# A nanobody against an IS200/IS605 family transposase

The binder covered a surface made of helices and a stretch of strand, with hydrophobic side chains lying between an acidic patch and a cluster of arginines. The target was an IS200/IS605 family transposase from Chitinophagaceae, or possibly one domain of it. No binder was made or tested, and all structures and binding outcomes were computed.

Target sequence: MSNTWKQSAVHVVFAPKYRQALLLPSIREHVESHMAGKIDGMDHQLMAIYAMPDHVHLLMAISMNMAPAMIMQVIKGETAHWINGQKLLPAHFEWQRGYRWFHISADRVPVVARYIRRQPEHHGQERFVDEDQRLMREQGVDFDPQYGFHEPL

Starting nanobody: QVKLEESGGGLVQAGGSLRLSCAASERTLSDFAMAWFRQAPGAEREFVAVIDWDGRKTYYADSVKGRFTISRDNAKVTVYLQMNNLKREDTAVYFCAVKFTPYLGGREKYYLYWGQGTQVTVSS

The predicted pose of the binder on its target:
Amino acid sequence: MSNTWKQSAVHVVFAPKYRQALLLPSIREHVESHMAGKIDGMDHQLMAIYAMPDHVHLLMAISMNMAPAMIMQVIKGETAHWINGQKLLPAHFEWQRGYRWFHISADRVPVVARYIRRQPEHHGQERFVDEDQRLMREQGVDFDPQYGFHEPL
Amino acid sequence: QVKLEESGGGLVQAGGSLRLSCAASERTLSDFAMAWFRQAPGAEREFVAVIDWDGRKTYYADSVKGRFTISRDNAKVTVYLQMNNLKREDTAVYFCAVKFTPYLGGREKYYLYWGQGTQVTVSS
């Protein structure tokens, strides 16, 4: 039993194009299960996932043999292709370009996993744009509204 | 630091019963599935049972179905394994484990935190 996941945990956030609430609650578990399979197929270790209608949170341990850009290209690209090919949504689905990628210390993994599991409860109190700003500040990243996630149309 | 501590193991005669407990050190673990695995001498660790965070979904290995019952008390952040009608082949070290994702089945690699194990020995 390996503990190498403790050295490579990342919290990832990304959103549908235009941040419309396109990931309908009726397809949430199908989308999450599909992503879980893709992450497992790349030999990365999913720890937590929640697909809110307008954004997705992942917590996963990354195999050190693949660059983050490639990992996200597979996750986002394969999932969008699958959503469209299965016609899970009434219109063509695309992700917004970009993602947040936060390295998580091993002692924070349970706290972040719980945060992700409680996404609907959390967003009864905080908008996603405010969450994104707060997460960026917590990681010491300068916030630039020009490059933030789009407001919903 | 997350810690899982099993207790309740021991020596029991075939046909007897034991109840195992596993207490988690962190309240955050009450939101996640907890499971029991076991490892007999010279064997690979094998899945025994898993219970979802709210206690409503359970799944058992075929070898223990009908004899073992998994349960939990989230106020104590504790999972239990009631083992009835024990057999000699149930002799193993029993491990408690926590899984954060609801996906990817009962595969061992998705259990991130493990206890040190408790010995169960079933005598004739």

Numbering is sequential along each chain, with no antibody scheme. Each trial was compared with the parent sequence, meaning the best design up to that point.

## Trial 1: Phe100 to His

Following the swap of Phe100 to His in CDR3, the binder was predicted to bind much more weakly. The phenyl ring had rested on the target's Val109, Pro110 and Ala113, whereas the variant could not be placed reliably. Histidine was probably too polar for this hydrophobic patch, and the swap was dropped.

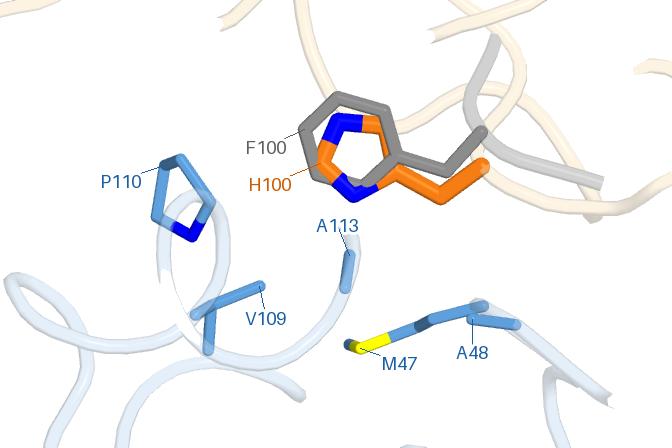
Phe100 (gray) to His (orange), with target residues including Val109, Pro110 and Ala113 in blue. Only one of the repeated predictions is pictured each time, with dashes for its possible hydrogen bonds; a bond that most other predictions lack is treated as absent in the text.

## Trial 2: Glu108 to Ile and Tyr110 to Trp

Modeling suggested that, upon swapping Glu108 to Ile and Tyr110 to Trp in CDR3, the binder lost affinity. Tyr110 had hydrogen-bonded to the target's Asp40 and lain against Gln45 and Leu46. Trp110 held no steady contact, nor did position 108 before or after. The binder's Tyr103 also lost its hydrogen bond to the target's Glu32, suggesting a disturbed loop. Neither swap was kept.

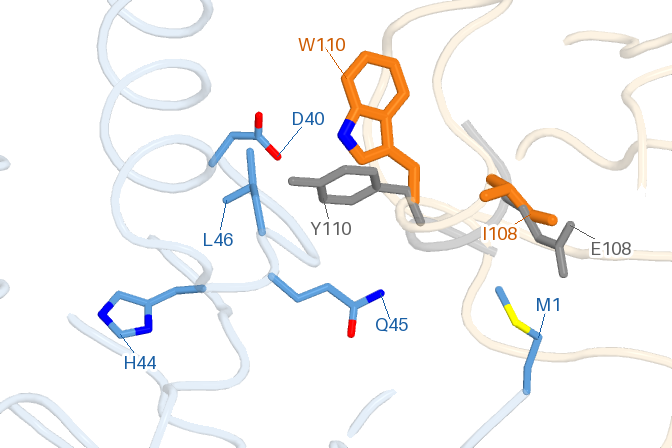
Tyr110 to Trp and Glu108 to Ile, with the target's Asp40, Gln45 and Leu46.

## Trial 3: Leu112 to Trp

Predicted binding for the Leu112 to Trp variant seemed far weaker than for the parent sequence. This CDR3 leucine had touched the target's Trp5 and Met47, and its replacement left no dependable model of the complex. The indole may have been too bulky. Leucine stayed.

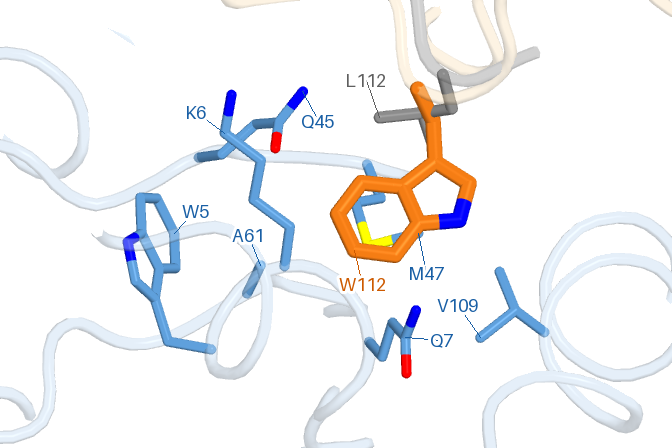
Leu112 to Trp, near the target's Trp5, Gln45 and Met47.

## Trial 4: Thr28 to Ala

Following the swap of Thr28 to Ala in CDR1, the binder was expected to bind more strongly. Threonine had touched the target's Arg114, and alanine reached Pro110 as well. The binder's Glu26 also met that proline, and its Phe100 met the target's Met47. The smaller side chain may have let the binder settle closer. This variant became the parent sequence.

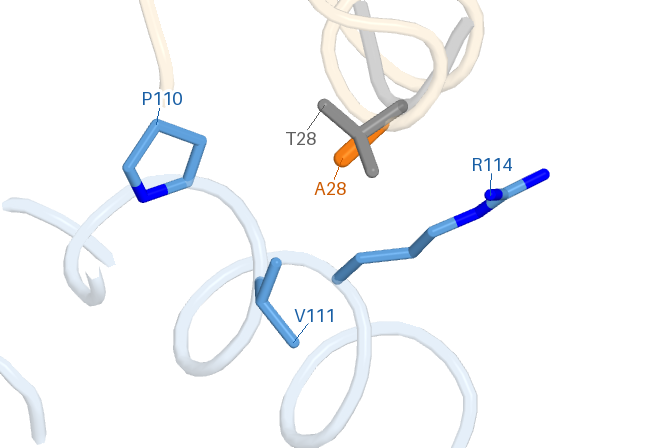
Thr28 to Ala, beside the target's Pro110, Val111 and Arg114.

## Trial 5: Thr101 to Ile and Leu112 to Thr

Modeling suggested that swapping Thr101 to Ile and Leu112 to Thr cost affinity. In CDR3, Ile101 spread along the target's strand from Leu46 to Ile49 but lacked the threonine's backbone hydrogen bond with Met47. Thr112 kept the target's Met47 while losing Trp5 and Gln45, and the binder's Phe100 and Tyr103 gave up some packing. Either swap could have been responsible, and both were dropped.

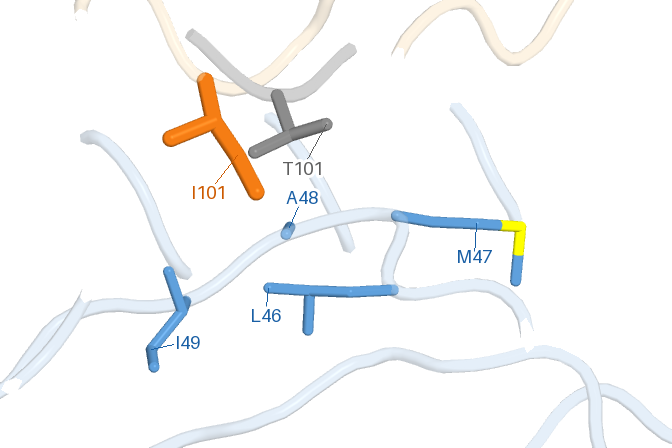
Thr101 to Ile, along the target's Leu46, Met47, Ala48 and Ile49.

## Trial 6: Tyr103 to Asp

Computed binding for the Tyr103 to Asp variant seemed far below that of the parent sequence. This CDR3 tyrosine had hydrogen-bonded to the target's Glu32 and covered Ser33, Ala36 and Ile49. Aspartate made no lasting contact, and the binder's Leu104 and Arg107 came away from the target's Asp40. A short, negative side chain probably could neither replace the ring nor sit comfortably near Glu32. Tyrosine was retained.

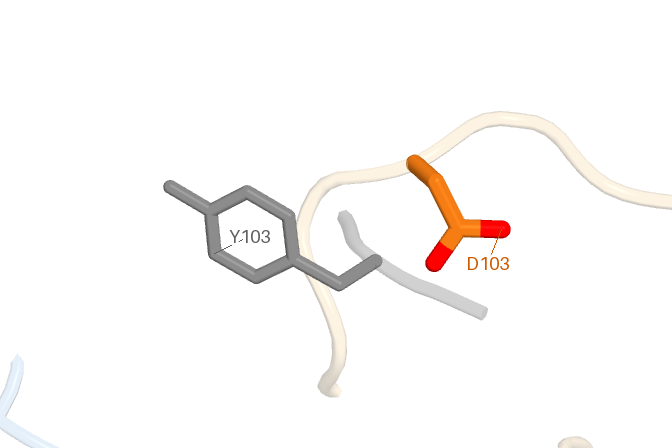
Tyr103 to Asp, with the old binder laid onto the new pose and no target residue near enough to draw.

## Trial 7: Tyr110 to Trp

Following the swap of Tyr110 to Trp alone, the binder was predicted to bind much more weakly. Tyrosine had hydrogen-bonded to the target's Asp40 and leaned on Gln45 and Leu46, but the variant found no reliable binding position. The larger ring apparently did not fit with the loop as it stood, and it was not adopted.

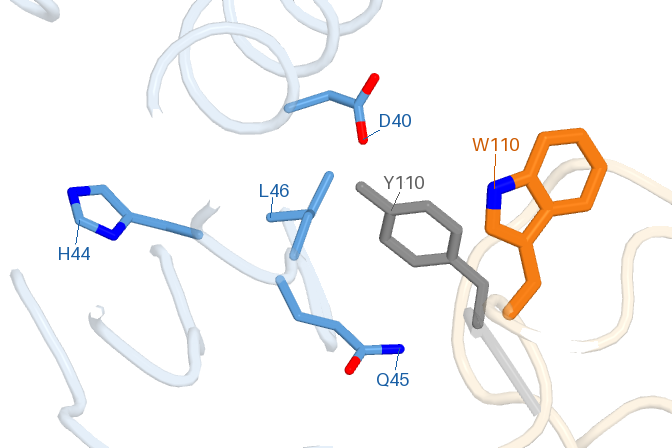
Tyr110 to Trp, with the target's Asp40, His44, Gln45 and Leu46.

## Trial 8: Leu104 to Ser

Modeling suggested that, upon swapping Leu104 to Ser in CDR3, the binder lost much of its affinity. Leucine had lain against the target's Ala36 and Asp40, while serine held no steady contact. In this parent sequence, a small polar side chain seemed unable to cover that helix face. The swap was discarded.

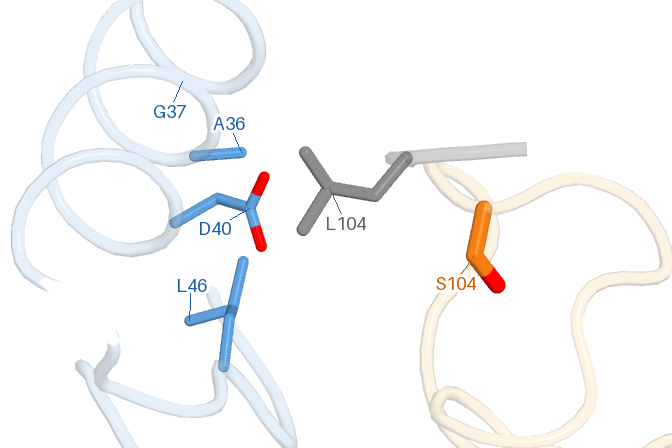
Leu104 to Ser, facing the target's Ala36, Gly37 and Asp40.

## Trial 9: Leu112 to Ile

Predicted binding for the Leu112 to Ile variant seemed weaker than for the parent sequence. Both side chains touched the target's Trp5, Gln45 and Met47, so the contacts did not explain the loss. Branching nearer the backbone may have fitted less well, and leucine stayed.

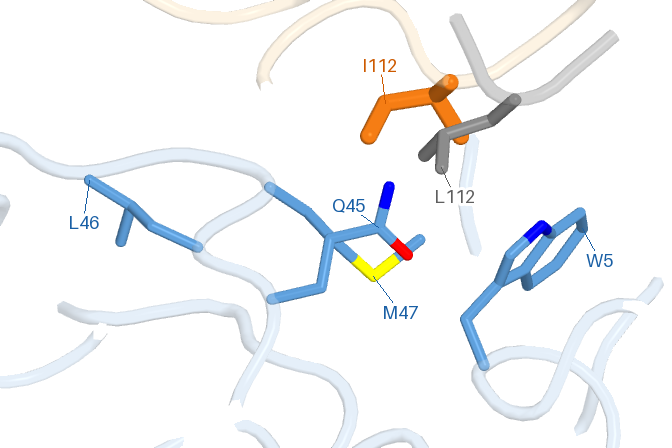
Leu112 to Ile, against the target's Trp5, Gln45 and Met47.

## Trial 10: Phe32 to Tyr

Following the swap of Phe32 to Tyr in CDR1, the binder was expected to bind more weakly. The ring still met the target's Ala113 and Arg117, but traded packing on Arg114 for a hydrogen bond to its backbone. Elsewhere, the binder's Arg107 lost its salt bridge with the target's Asp40, and its Glu26 left the target's Pro110. Accommodating the hydroxyl may have nudged the binder. Phenylalanine was kept.

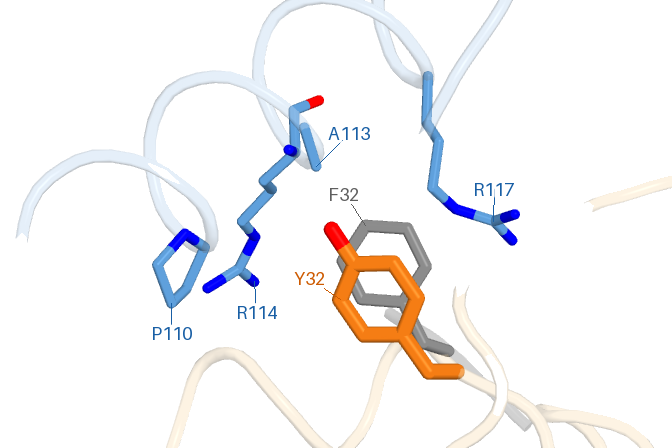
Phe32 to Tyr, beside the target's Ala113, Arg114 and Arg117.

## Trial 11: Gly105 to Ala and Tyr110 to Trp

Modeling suggested that, upon swapping Gly105 to Ala and Tyr110 to Trp, the binder gained affinity. Trp110 kept a hydrogen bond to the target's Asp40 and lay against Asp43, His44 and Gln45, leaving Leu46. The whole binder shifted. Its Glu26 and Ala28 left the target, while in CDR2 Trp53 reached the target's Arg118, and Lys57 met Glu29 but neared the like-charged Arg28.

Position 105 had no steady contact before or after, yet alanine was the only difference from trial 7. Being less flexible than glycine, it may have favored a CDR3 shape that suited the indole, although it was never tried alone. The pair was carried forward as the new parent sequence.

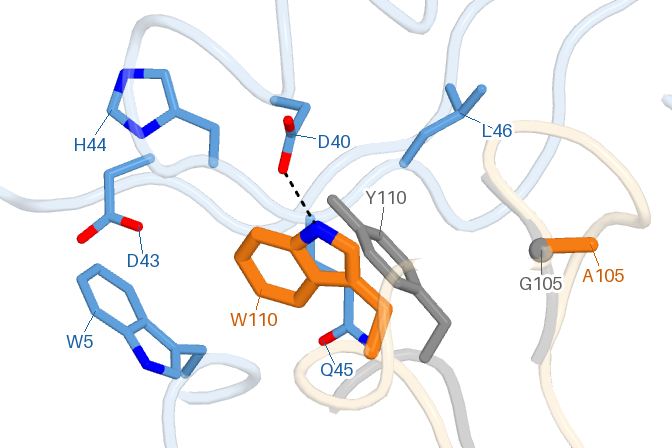
Tyr110 to Trp and Gly105 to Ala, with the target's Asp40, Asp43, His44 and Gln45.

## Trial 12: Tyr59 to Lys

Computed binding for the Tyr59 to Lys variant seemed far weaker than for the parent sequence. This CDR2 tyrosine had only grazed the target's Glu29, and lysine held no contact. The binder moved, losing the recent Trp53 and Lys57 contacts and regaining those of Glu26 and Ala28. Tyrosine may have supported the newer orientation, since so light a contact hardly explained the loss. It was retained.

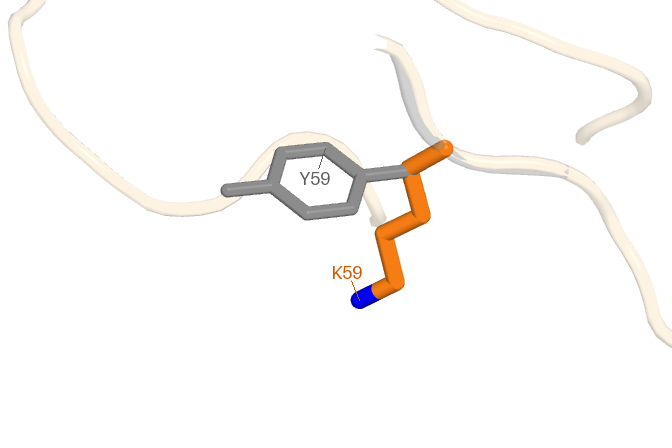
Tyr59 to Lys, with the old binder laid onto the new pose and no target residue within drawing range.

## Trial 13: Lys99 to Ile and Glu108 to Ile

Following the swaps of Lys99 to Ile and Glu108 to Ile, the binder was predicted to bind much more weakly. Neither CDR3 position touched the target steadily, before or after, yet the binder moved as in trial 12. The effect was presumably indirect, perhaps through loop shape. Both swaps were dropped.

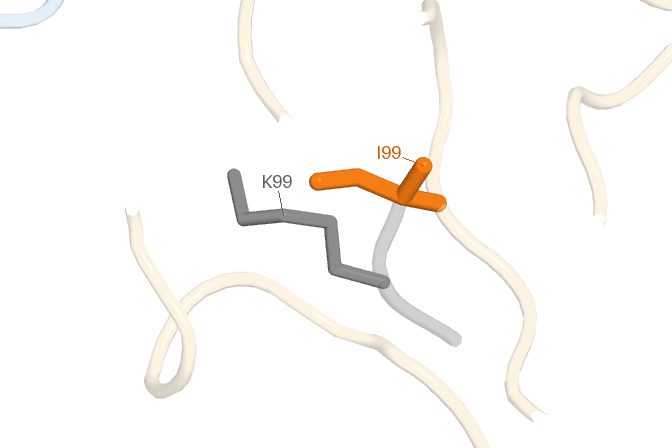
Lys99 to Ile, with no target residue close enough to show.

## Trial 14: Phe100 to Val and Leu112 to Phe

Modeling suggested a large loss of affinity upon swapping Phe100 to Val and Leu112 to Phe. Phe100 had sat against the target's Gln45, Met47 and Val109, with a backbone hydrogen bond to Arg117, while Leu112 only brushed the target's Ser2 and Gln45. No trustworthy complex emerged. Valine may have been too small or the new ring too large, and neither was kept.

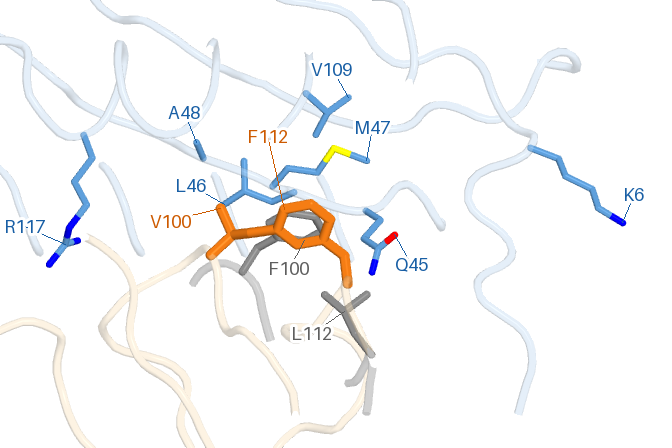
Phe100 to Val and Leu112 to Phe, near the target's Gln45, Met47, Val109 and Arg117.

## Trial 15: Leu104 to Ser and Ala105 to Tyr

Predicted binding for the variant with Leu104 to Ser and Ala105 to Tyr seemed about level with the parent sequence. Serine kept the target's Asp40 but lost Ala36 and Gly37, and position 105 still made no steady contact. The contrast with trial 8 could have reflected either the new tyrosine or the changed parent sequence. The pair was not adopted.

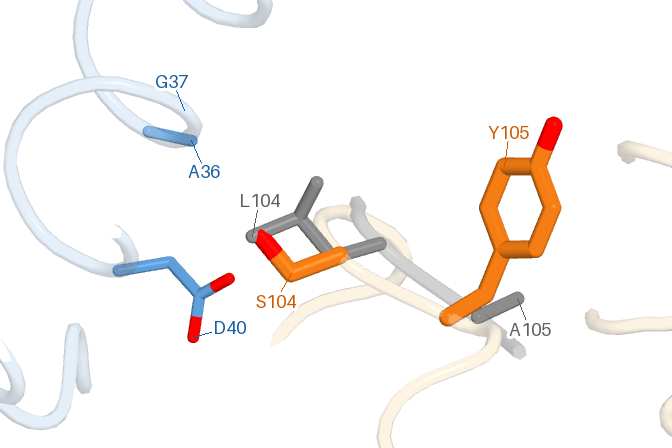
Leu104 to Ser and Ala105 to Tyr, by the target's Ala36, Gly37 and Asp40.

## Trial 16: Glu108 to Ile

Following the swap of Glu108 to Ile alone, the binder was expected to bind about as strongly as before. Neither side chain engaged the target steadily. This pointed to Lys99 to Ile, alone or in combination, as the likelier cause of the loss in trial 13. The parent sequence was unchanged.

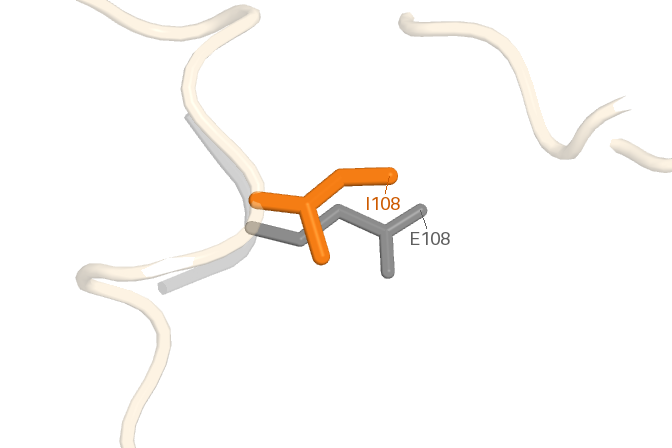
Glu108 to Ile, with no target residue near enough to appear.

## The final design and what the target wants

The best design came from trial 11 and carried Thr28 to Ala, Gly105 to Ala and Tyr110 to Trp. It was predicted to bind far better than the starting nanobody, with a confidently modeled interface.

Final sequence: QVKLEESGGGLVQAGGSLRLSCAASERALSDFAMAWFRQAPGAEREFVAVIDWDGRKTYYADSVKGRFTISRDNAKVTVYLQMNNLKREDTAVYFCAVKFTPYLAGREKWYLYWGQGTQVTVSS

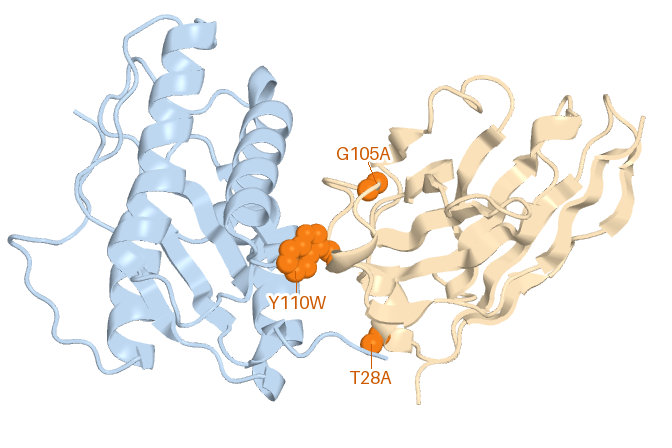
The final complex, with the target pale blue, the binder pale orange and side chains that differ from the start as orange spheres.

The predictions favored an interface carried mainly by CDR3. They favored a nonpolar ring at binder position 100, against the target's Met47 and Val109, and a tyrosine at 103, covering the helix and hydrogen-bonding to Glu32. The binder's Thr101 followed the target's strand, and its Leu104 covered the target's Ala36, though that leucine was not always needed. Tryptophan at 110 was favored only when introduced with alanine at 105.

Complementary charges flanked this core in the final model, although these residues were never swapped. The binder's Arg107 and Lys109 paired with the target's Asp40 and Asp43, and its Asp31 paired with the target's Arg114 and Arg118.

On the binder, the predictions argued against histidine at 100, aspartate at 103, tyrosine at 32, lysine at 59 and replacing Leu112. They also suggested keeping Lys99, since a residue with no steady target contact could still influence how the binder sat.